# Designing a nanobody against mouse Bspry

Target, mouse B box and SPRY domain-containing protein (Bspry): SPLLTQLWAASVLGSLSGVEEVLIDERTVSPLLHLSEDRRTLTFIAKKSKVCSDEPERFDHWPNALAATAFQTGLHAWIVNVKHSCAYKVGVASDQLPRKGSGNDCRLGHNAFSWVFSRYDQEFCFSHNGYHEPLPLLRCPAQLGMLLDLQAGELVFYEPASGTVLHIHRASFPQVLFPVFAVADQLISIVRGPLAT

Starting nanobody, numbered sequentially along its chain: EVQLVESGGGVVQPGGSLRLSCAASGFTFSSYAMYWYRQAAGIERELIASIYSGGSTNYVDSVKGRFTISRDNSENTMYLQMNSLRAEDTGLYYCASLDIYEGWTTEYDFDYWGQGTLVTVSS

This is the structural model for those sequences.
């Protein structure tokens, strides 16, 4: 039931006491993005500012980046501050996500290698493999939490302030998943968990 | 053919105001998000304001409260009202319509940029 699902989500979120340390892998960062010194903030700059042309892991067209840490088992959580952006995607991607080119195989949500919650304008969506599910949110979240349960095969998007579950996706995920990010308006930032203070 | 033409730049004293215009043609203007960028000497272009067809607007912190982006779809024109101008606002201002990011809209094009209009804030 919806009530039991909400109570379960609140209990699971509370039991995680802190979020994991998730940092952006600078080798993956699109030239359309600037990565902050602490590796938590991606700022959309629209024009290549720093390009390492021989980095095989760098996205070269879409404004994407991956986290440095991959998840293979267990339960993981991280939070992204999205209040400054009207155009972003956040979620998980397989290590097999292609990095190069303007095709859909590198475009988050448009391929079998990426699963993302996205905002564009006033519209929110969950996307995977070219299927886009509109999410009729009552208000724009300032923070977006992700909970990945690899044992259960669940990816949960939630609002940390209220504990509200925004979307649950169930799938048989590949062996190795990275947190993945895209931003095409201003910036997004990975939030340190309460225990990181 | 897609054209974006900026106008309204000029020389102004600190604390002054300017209104920039971006005239668009060759595409369905009302369906696209539109952006203002600026480029100061020796610095890369920065996105300073955006306006979406569904009503969202967004601003970089350095201009929030001072600049206002707007659009008139009947005239295919986007505007940037710049108030309380500072020396740091000096630069070349570009309008753009970008197809770099989308969720699930039905219309996509290649990136389009104007040629820029120069704003100089000096005493």
């Amino acid at each position: 039931s919806p009530l039991l699902t909400q109570l379960w989500a609140a209990s699971v979120l509370g039991s995680l006491s802190g979020v994991e340390e998730v940092l952006i892998d600078e080798r993956t960062v699109s030239p359309l993005l600037h990565l902050s010194e602490d590796r938590r903030t991606l700022t959309f700059i629209a024009k290549k500012s720093k390009v390492c042309s021989d980095e095989p892991e760098r996205f070269d067209h879409w404004p994407n980046a991956l986290a440095a840490t991959a998840f293979q088992t267990g339960l993981h959580a991280w939070i992204v501050n999205v209040k400054h952006s009207c155009a972003y995607k956040v979620g998980v991607a397989s290590d097999q996500l292609p990095r190069k080119g303007s095709g859909n195989d590198c475009r988050l949500g448009h391929n079998a290698f990426s699963w993302v919650f996205s905002r564009y304008d006033q519209e929110f969506c969950f996307s995977h493999n070219g299927y886009h599910e509109p999410l009729p949110l009552l208000r724009c979240p300032a923070q977006l939490g992700m909970l990945l349960d690899l044992q259960a095969g669940e990816l949960v998007f939630y609002e940390p302030a209220s504990g509200t579950v925004l979307h649950i996706h169930r799938a048989s995920f590949p062996q190795v998943l990275f947190p993945v990010f895209a931003v095409a308006d201003q910036l997004i930032s990975i939030v340190r968990g309460p225990l990181a203070t | 053919e897609v054209q974006l033409v900026e106008s309204g730049g000029g020389v102004v004293q600190p604390g002054g105001s300017l209104r920039l215009s971006c005239a668009a043609s060759g595409f369905t203007f009302s369906s696209y998000a539109m952006y203002w960028y600026r480029q100061a000497a020796g610095i890369e272009r920065e996105l300073i304001a955006s306006i979406y067809s569904g009503g969202s607007t967004n601003y970089v912190d350095s201009v929030k409260g001072r600049f206002t982006i707007s659009r008139d779809n009947s005239e295919n024109t986007m505007y940037l009202q710049m108030n309380s101008l500072r020396a740091e606002d000096t630069g070349l201002y570009y309008c753009a319509s970008l197809d770099i990011y989308e969720g699930w809209t039905t219309e996509y094009d290649f990136d389009y940029w104007g040629q820029g209009t120069l704003v100089t804030v000096s005493s």

All structures and outcomes here are computed predictions, and none has been measured.

## CDR3 and the surface around target Phe44

Q: What happens with arginine in place of Leu98 and methionine in place of Ile100, both in the binder's CDR3 loop?

A: Predicted affinity is probably lower, so the starting design remains the incumbent. Both original side chains rest against target Phe44. Arg98 instead hydrogen-bonds to the backbone of target Ala46, while Met100 meets target Tyr120. Losing nonpolar contact with Phe44 may be a cost.

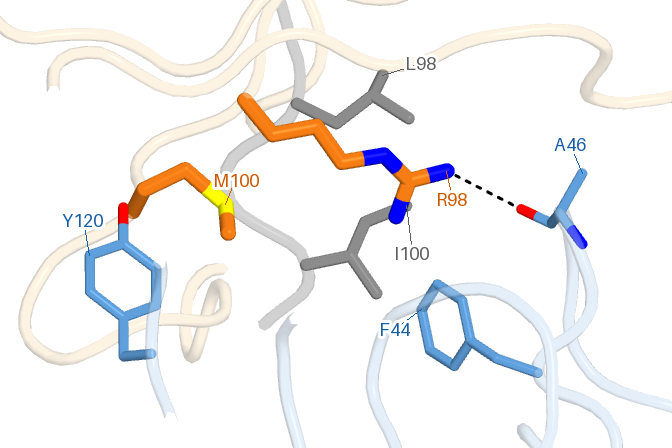
Arginine in place of Leu98 and methionine in place of Ile100, with old side chains gray, new ones orange, and target Phe44, Ala46 and Tyr120 blue. Here and below, any dashes link polar atoms that lie close in one sampled model; a bond that most other predictions lack is treated as absent in the text.

Q: What about tryptophan in place of Thr106 and valine in place of Glu107, further along CDR3?

A: Predicted affinity is about unchanged. Neither original residue has a steady partner. Trp106 lies against target Pro63 and Ala184, and Val107 grazes target Trp62 and Arg107. However, the binder shifts and its Leu98 and Ile100 leave target Phe44, so gains and losses may cancel.

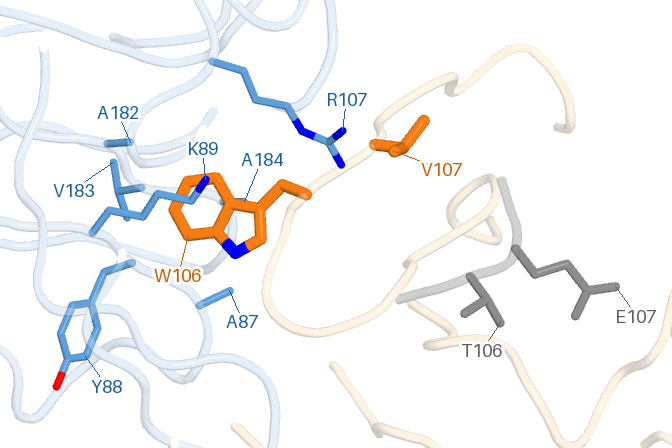
Tryptophan in place of Thr106 and valine in place of Glu107, with target residues including Lys89, Arg107 and Ala184.

Q: How does the binder fare with only phenylalanine in place of Thr106?

A: It probably scores below the incumbent. The new ring reaches target Phe44, Pro63 and Ala184, but the pose moves and binder Leu98 and Ile100 again lose Phe44. The added contacts seem to come at the expense of existing ones.

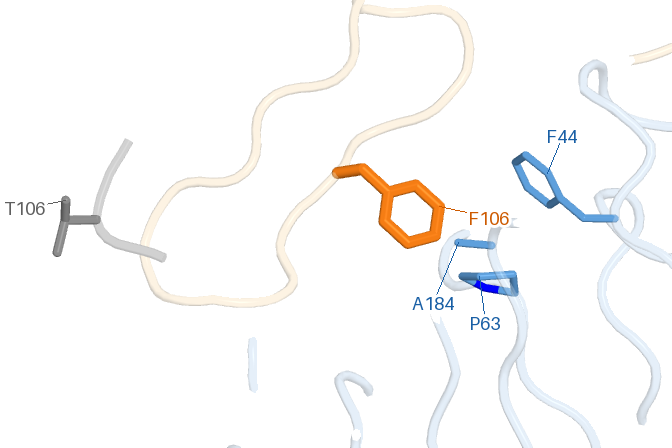
Phenylalanine in place of Thr106, with target Phe44, Pro63 and Ala184.

Q: What if the binder has arginine in place of Leu98 and phenylalanine in place of Ile100?

A: Predicted affinity is lower. Arg98 keeps leucine's contact with target Phe44. Position 100 retains target Pro63 but trades Phe44 for Trp62. These modest changes do not clearly explain the drop.

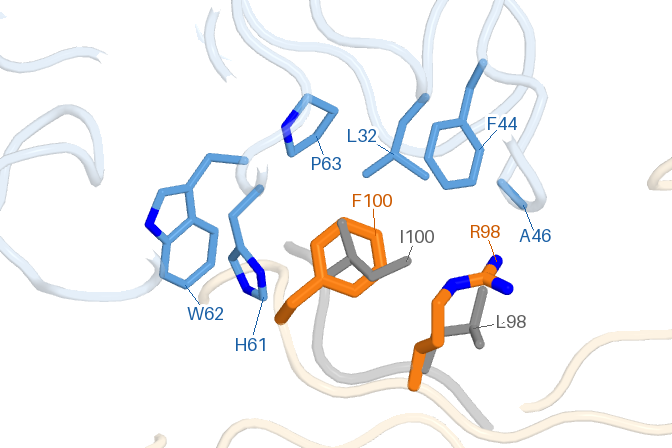
Arginine in place of Leu98 and phenylalanine in place of Ile100, with target residues including Phe44, Trp62 and Pro63.

## CDR3 and target Arg107 and Tyr120

Q: What comes of arginine in place of binder Leu98, together with serine in place of Tyr101?

A: This design scores above the incumbent, and both edits carry forward. Position 98 still touches target Phe44. Tyr101 had nestled among target Ala87, Tyr88, Lys89, Tyr120 and Ala184, whereas serine has no steady partner. In the shifted pose, binder Trp104 reaches target Ala87 and Tyr88, and binder Ile100 moves from target Phe44 to Tyr120. Removing one ring may let another settle in.

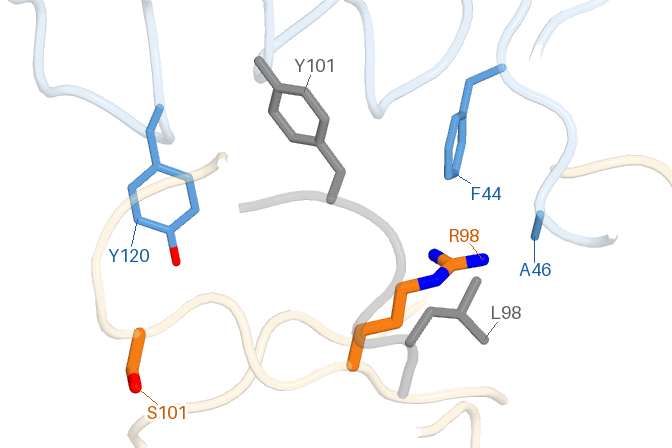
Arginine in place of Leu98 and serine in place of Tyr101, with target Phe44, Ala46 and Tyr120.

Q: How does this binder respond to tyrosine in place of Ser101 and lysine in place of Glu102?

A: It scores below the incumbent. Tyr101 gains target Tyr120, while binder Trp104 loses target Ala87. Glu102 had brushed target Arg107, and Lys102 hydrogen-bonds to it through the binder backbone. A positive charge near that arginine may be unfavorable, though neither edit is tested alone.

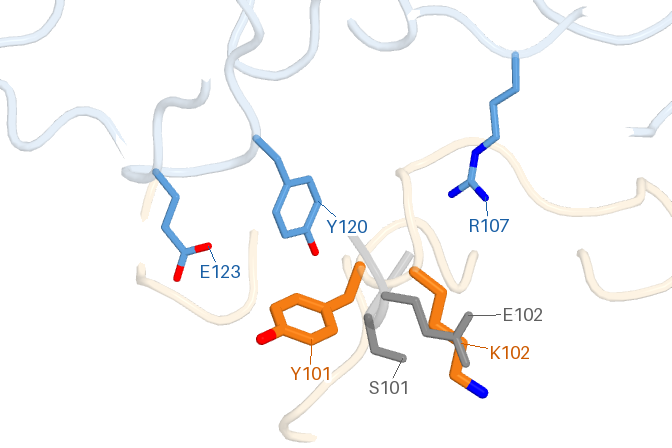
Tyrosine in place of Ser101 and lysine in place of Glu102, with target Arg107, Tyr120 and Glu123.

Q: What about tyrosine in place of both Arg98 and Ser101 in the binder?

A: Predicted affinity is higher, making this the incumbent. The edited residues' contacts explain little: Tyr98 only skims target Phe44, where arginine had packed, and Tyr101 just reaches target Arg107. Still, after successive gains this design differs from the start only by Tyr98, which points to tyrosine over leucine there.

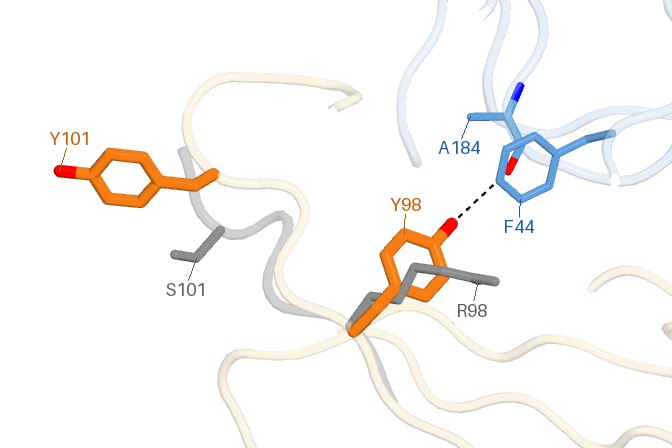
Tyrosine in place of both Arg98 and Ser101, with target Phe44 and Ala184.

Q: What follows from arginine in place of both Tyr98 and Glu102 in CDR3?

A: Predicted affinity is far lower. Arg98 sits more closely against target Phe44 and bonds to the Ala46 backbone. The incumbent's Glu102 forms a salt bridge with target Arg107, but Arg102 pairs with target Glu123 instead. Binder Leu47 also loses its backbone hydrogen bond to target Gln186. The new contacts apparently cannot make up for the old.

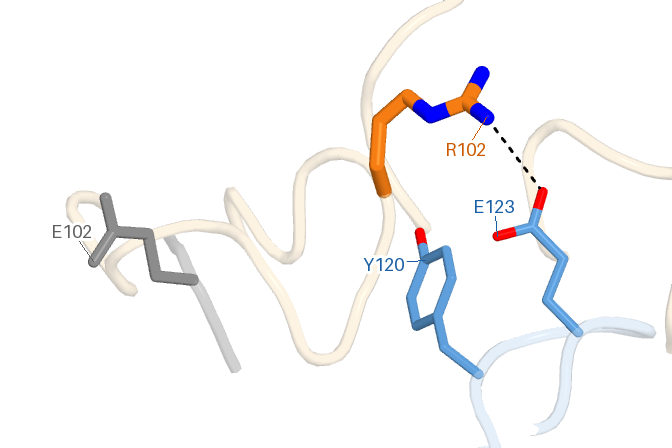
Arginine in place of Glu102, with target Tyr120 and Glu123.

## CDR2, CDR3 and the framework

Q: What happens with proline in place of Tyr52 in CDR2, plus serine in place of Trp104 and tyrosine in place of Phe110 in CDR3?

A: The design scores far below the incumbent. Pro52 keeps target Tyr120 and Asp121 but loses Cys86 and the hydrogen bond to Asp185. Ser104 holds none of tryptophan's broad patch, which includes target Pro63, Ala87, Tyr88 and Lys89. Position 110 swaps a glancing contact with target Ala46 for one with His61, and the pose shifts. Losing the aromatics at 52 and 104 is a likely cause, though their effects cannot be separated.

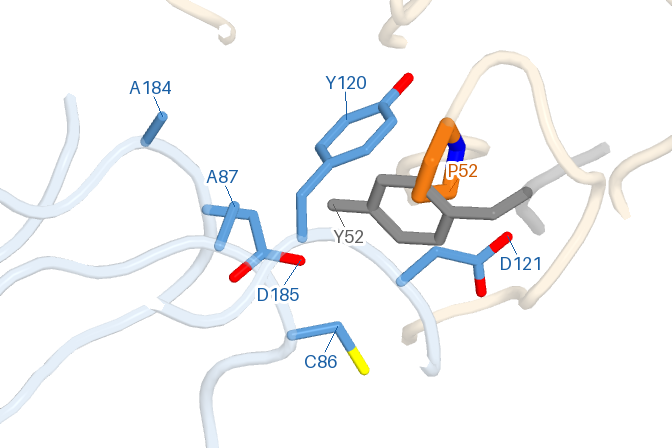
Proline in place of Tyr52, with target residues including Cys86, Tyr120, Asp121 and Asp185.

Q: How does the binder do with arginine in place of Tyr98 and serine in place of Asp99?

A: Its predicted affinity is lower. Position 99 has no steady target partner either way. Position 98 exchanges a light touch on target Phe44 for a hydrogen bond to the Ala46 backbone. Framework Leu47 again loses its bond to target Gln186, which may contribute.

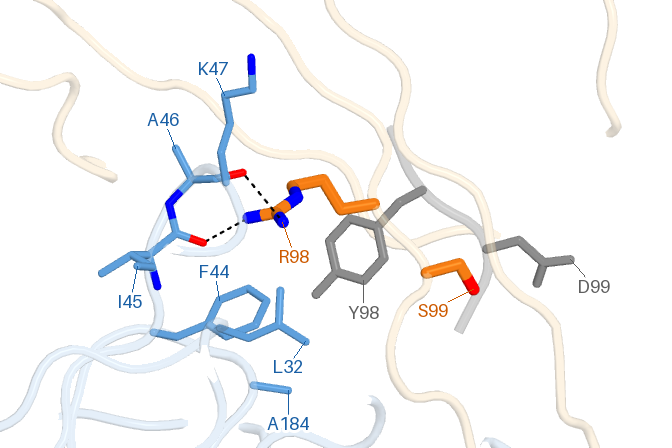
Arginine in place of Tyr98 and serine in place of Asp99, with target residues including Phe44, Ile45 and Ala46.

Q: What about serine in place of Tyr101 and phenylalanine in place of Thr106 in CDR3?

A: The pair scores above the incumbent and is carried forward. Tyr101 had grazed target Arg107, while Thr106 had come to touch target Leu32 and hydrogen-bond to His61. Neither replacement contacts the target steadily, so the contacts leave this gain unexplained.

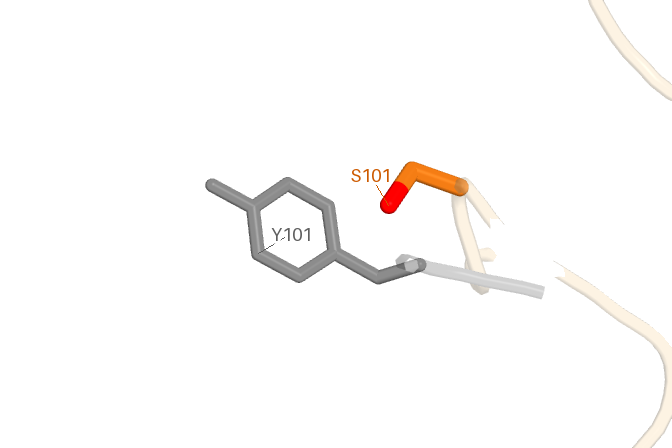
Serine in place of Tyr101, with no target residue close enough to be drawn.

Q: What if the binder now has tyrosine in place of Ser101 and serine in place of Glu102?

A: Predicted affinity is far lower. Position 101 remains without a steady partner. Glu102 had a salt bridge to target Arg107 and a hydrogen bond to His110, but in the shifted pose Ser102 offers only a backbone bond to Arg107. The missing negative charge is a plausible cause, although Tyr101 may share the blame.

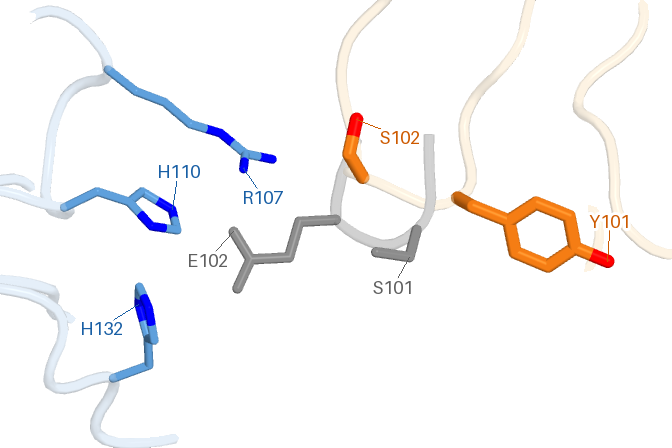
Tyrosine in place of Ser101 and serine in place of Glu102, with target Arg107, His110 and His132.

Q: What does tyrosine in place of Gly54 do in CDR2?

A: This single edit scores far below the incumbent. Gly54 hydrogen-bonds through its backbone to target Asp121, whereas the variant cannot be placed reliably on the target. Glycine's small size or backbone flexibility may be needed here.

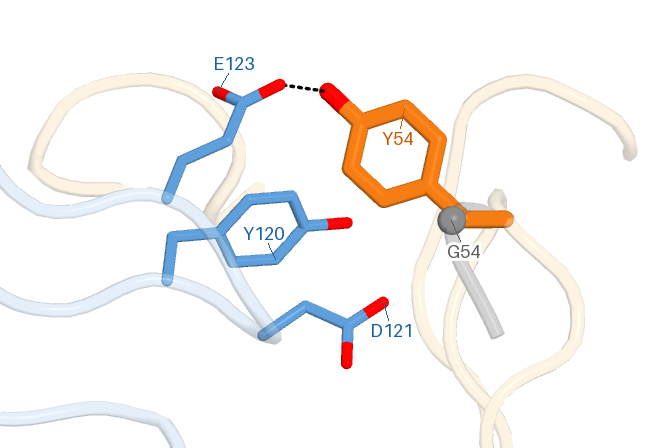
Tyrosine in place of Gly54, with target Tyr120, Asp121 and Glu123.

## The middle and base of CDR3

Q: What is the effect of aspartate in place of binder Thr105?

A: Predicted affinity is slightly lower. Threonine lightly touches target His61 and Trp62. As the pose shifts, aspartate forms salt bridges with target Lys89 and Arg107 and a hydrogen bond to His110. These attractive contacts do not explain the dip, though stripping water from charged groups can offset what pairing them gains.

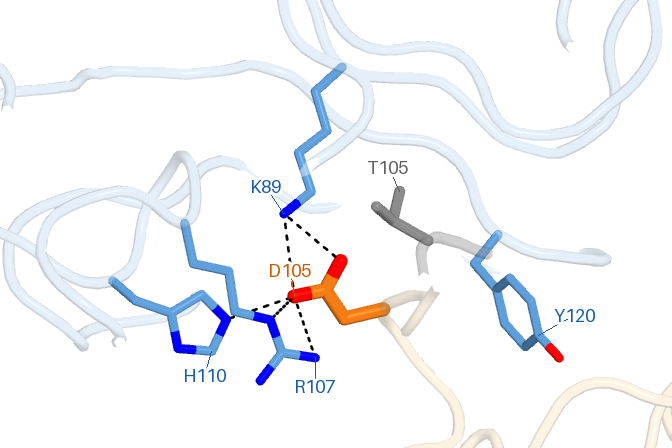
Aspartate in place of Thr105, with target Lys89, Arg107, His110 and Tyr120.

Q: How does the binder fare with arginine in place of Tyr98 and tyrosine in place of Ser101?

A: It scores far below the incumbent. Where Tyr98 skimmed target Phe44, arginine bonds to the backbone of target Ala184. Position 101 has no steady contact before or after. The bond from binder Leu47 to target Gln186 disappears, as in every trial where arginine replaces Tyr98, suggesting an effect beyond CDR3.

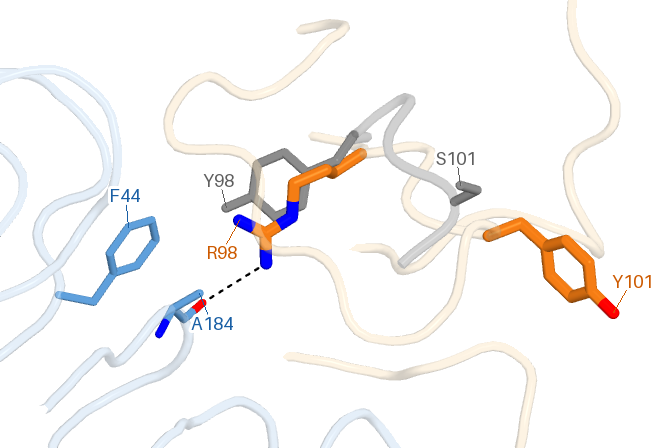
Arginine in place of Tyr98 and tyrosine in place of Ser101, with target Phe44 and Ala184.

## The whole interface

The best design has tyrosine in place of Leu98, serine in place of Tyr101 and phenylalanine in place of Thr106. Its predicted affinity is far higher than the starting design's, and its interface is modelled with confidence.

Final sequence: EVQLVESGGGVVQPGGSLRLSCAASGFTFSSYAMYWYRQAAGIERELIASIYSGGSTNYVDSVKGRFTISRDNSENTMYLQMNSLRAEDTGLYYCASYDISEGWTFEYDFDYWGQGTLVTVSS

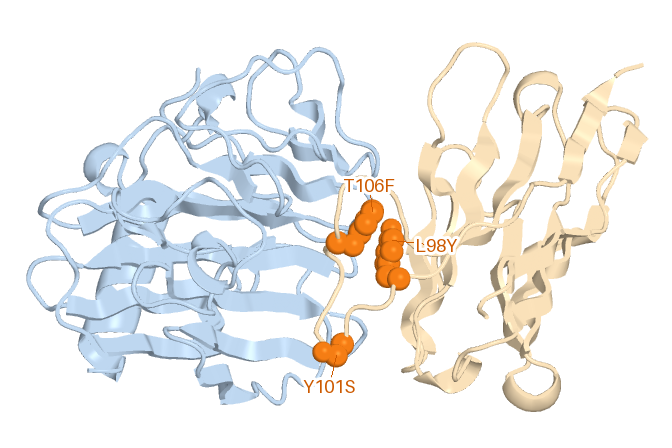
The final complex, with the target pale blue, the binder pale orange, and binder Tyr98, Ser101 and Phe106 as orange spheres.

In and around CDR2, the predictions favor keeping a hydrogen-bond network. Binder Ser50, Tyr52 and Asn58 bond to target Asp185, while binder Gly54 and Ser56 bond to target Asp121. Tyrosine at 52 also supplies a ring against target Cys86 and Tyr120. In the framework, Tyr37 meets target Ala46, and Leu47 engages target Asp185 and Gln186.

In CDR3, they favor an acidic residue at 102, facing target Arg107 and His110, and a large aromatic at 104, against target Tyr120. Tyrosine suits 98 despite its light contact. Ser101 and Phe106 are favored as a pair alongside Tyr98, although Phe106 alone probably sets the starting design back.

The predictions argue against bulk at binder position 54. They also disfavor replacing Glu102, removing the aromatics at 52 and 104, and combining Arg98 with Tyr101, though these lessons come from grouped edits. Extra contacts alone are a poor guide to predicted affinity on this target, so each edit is best judged by its effect on the whole interface.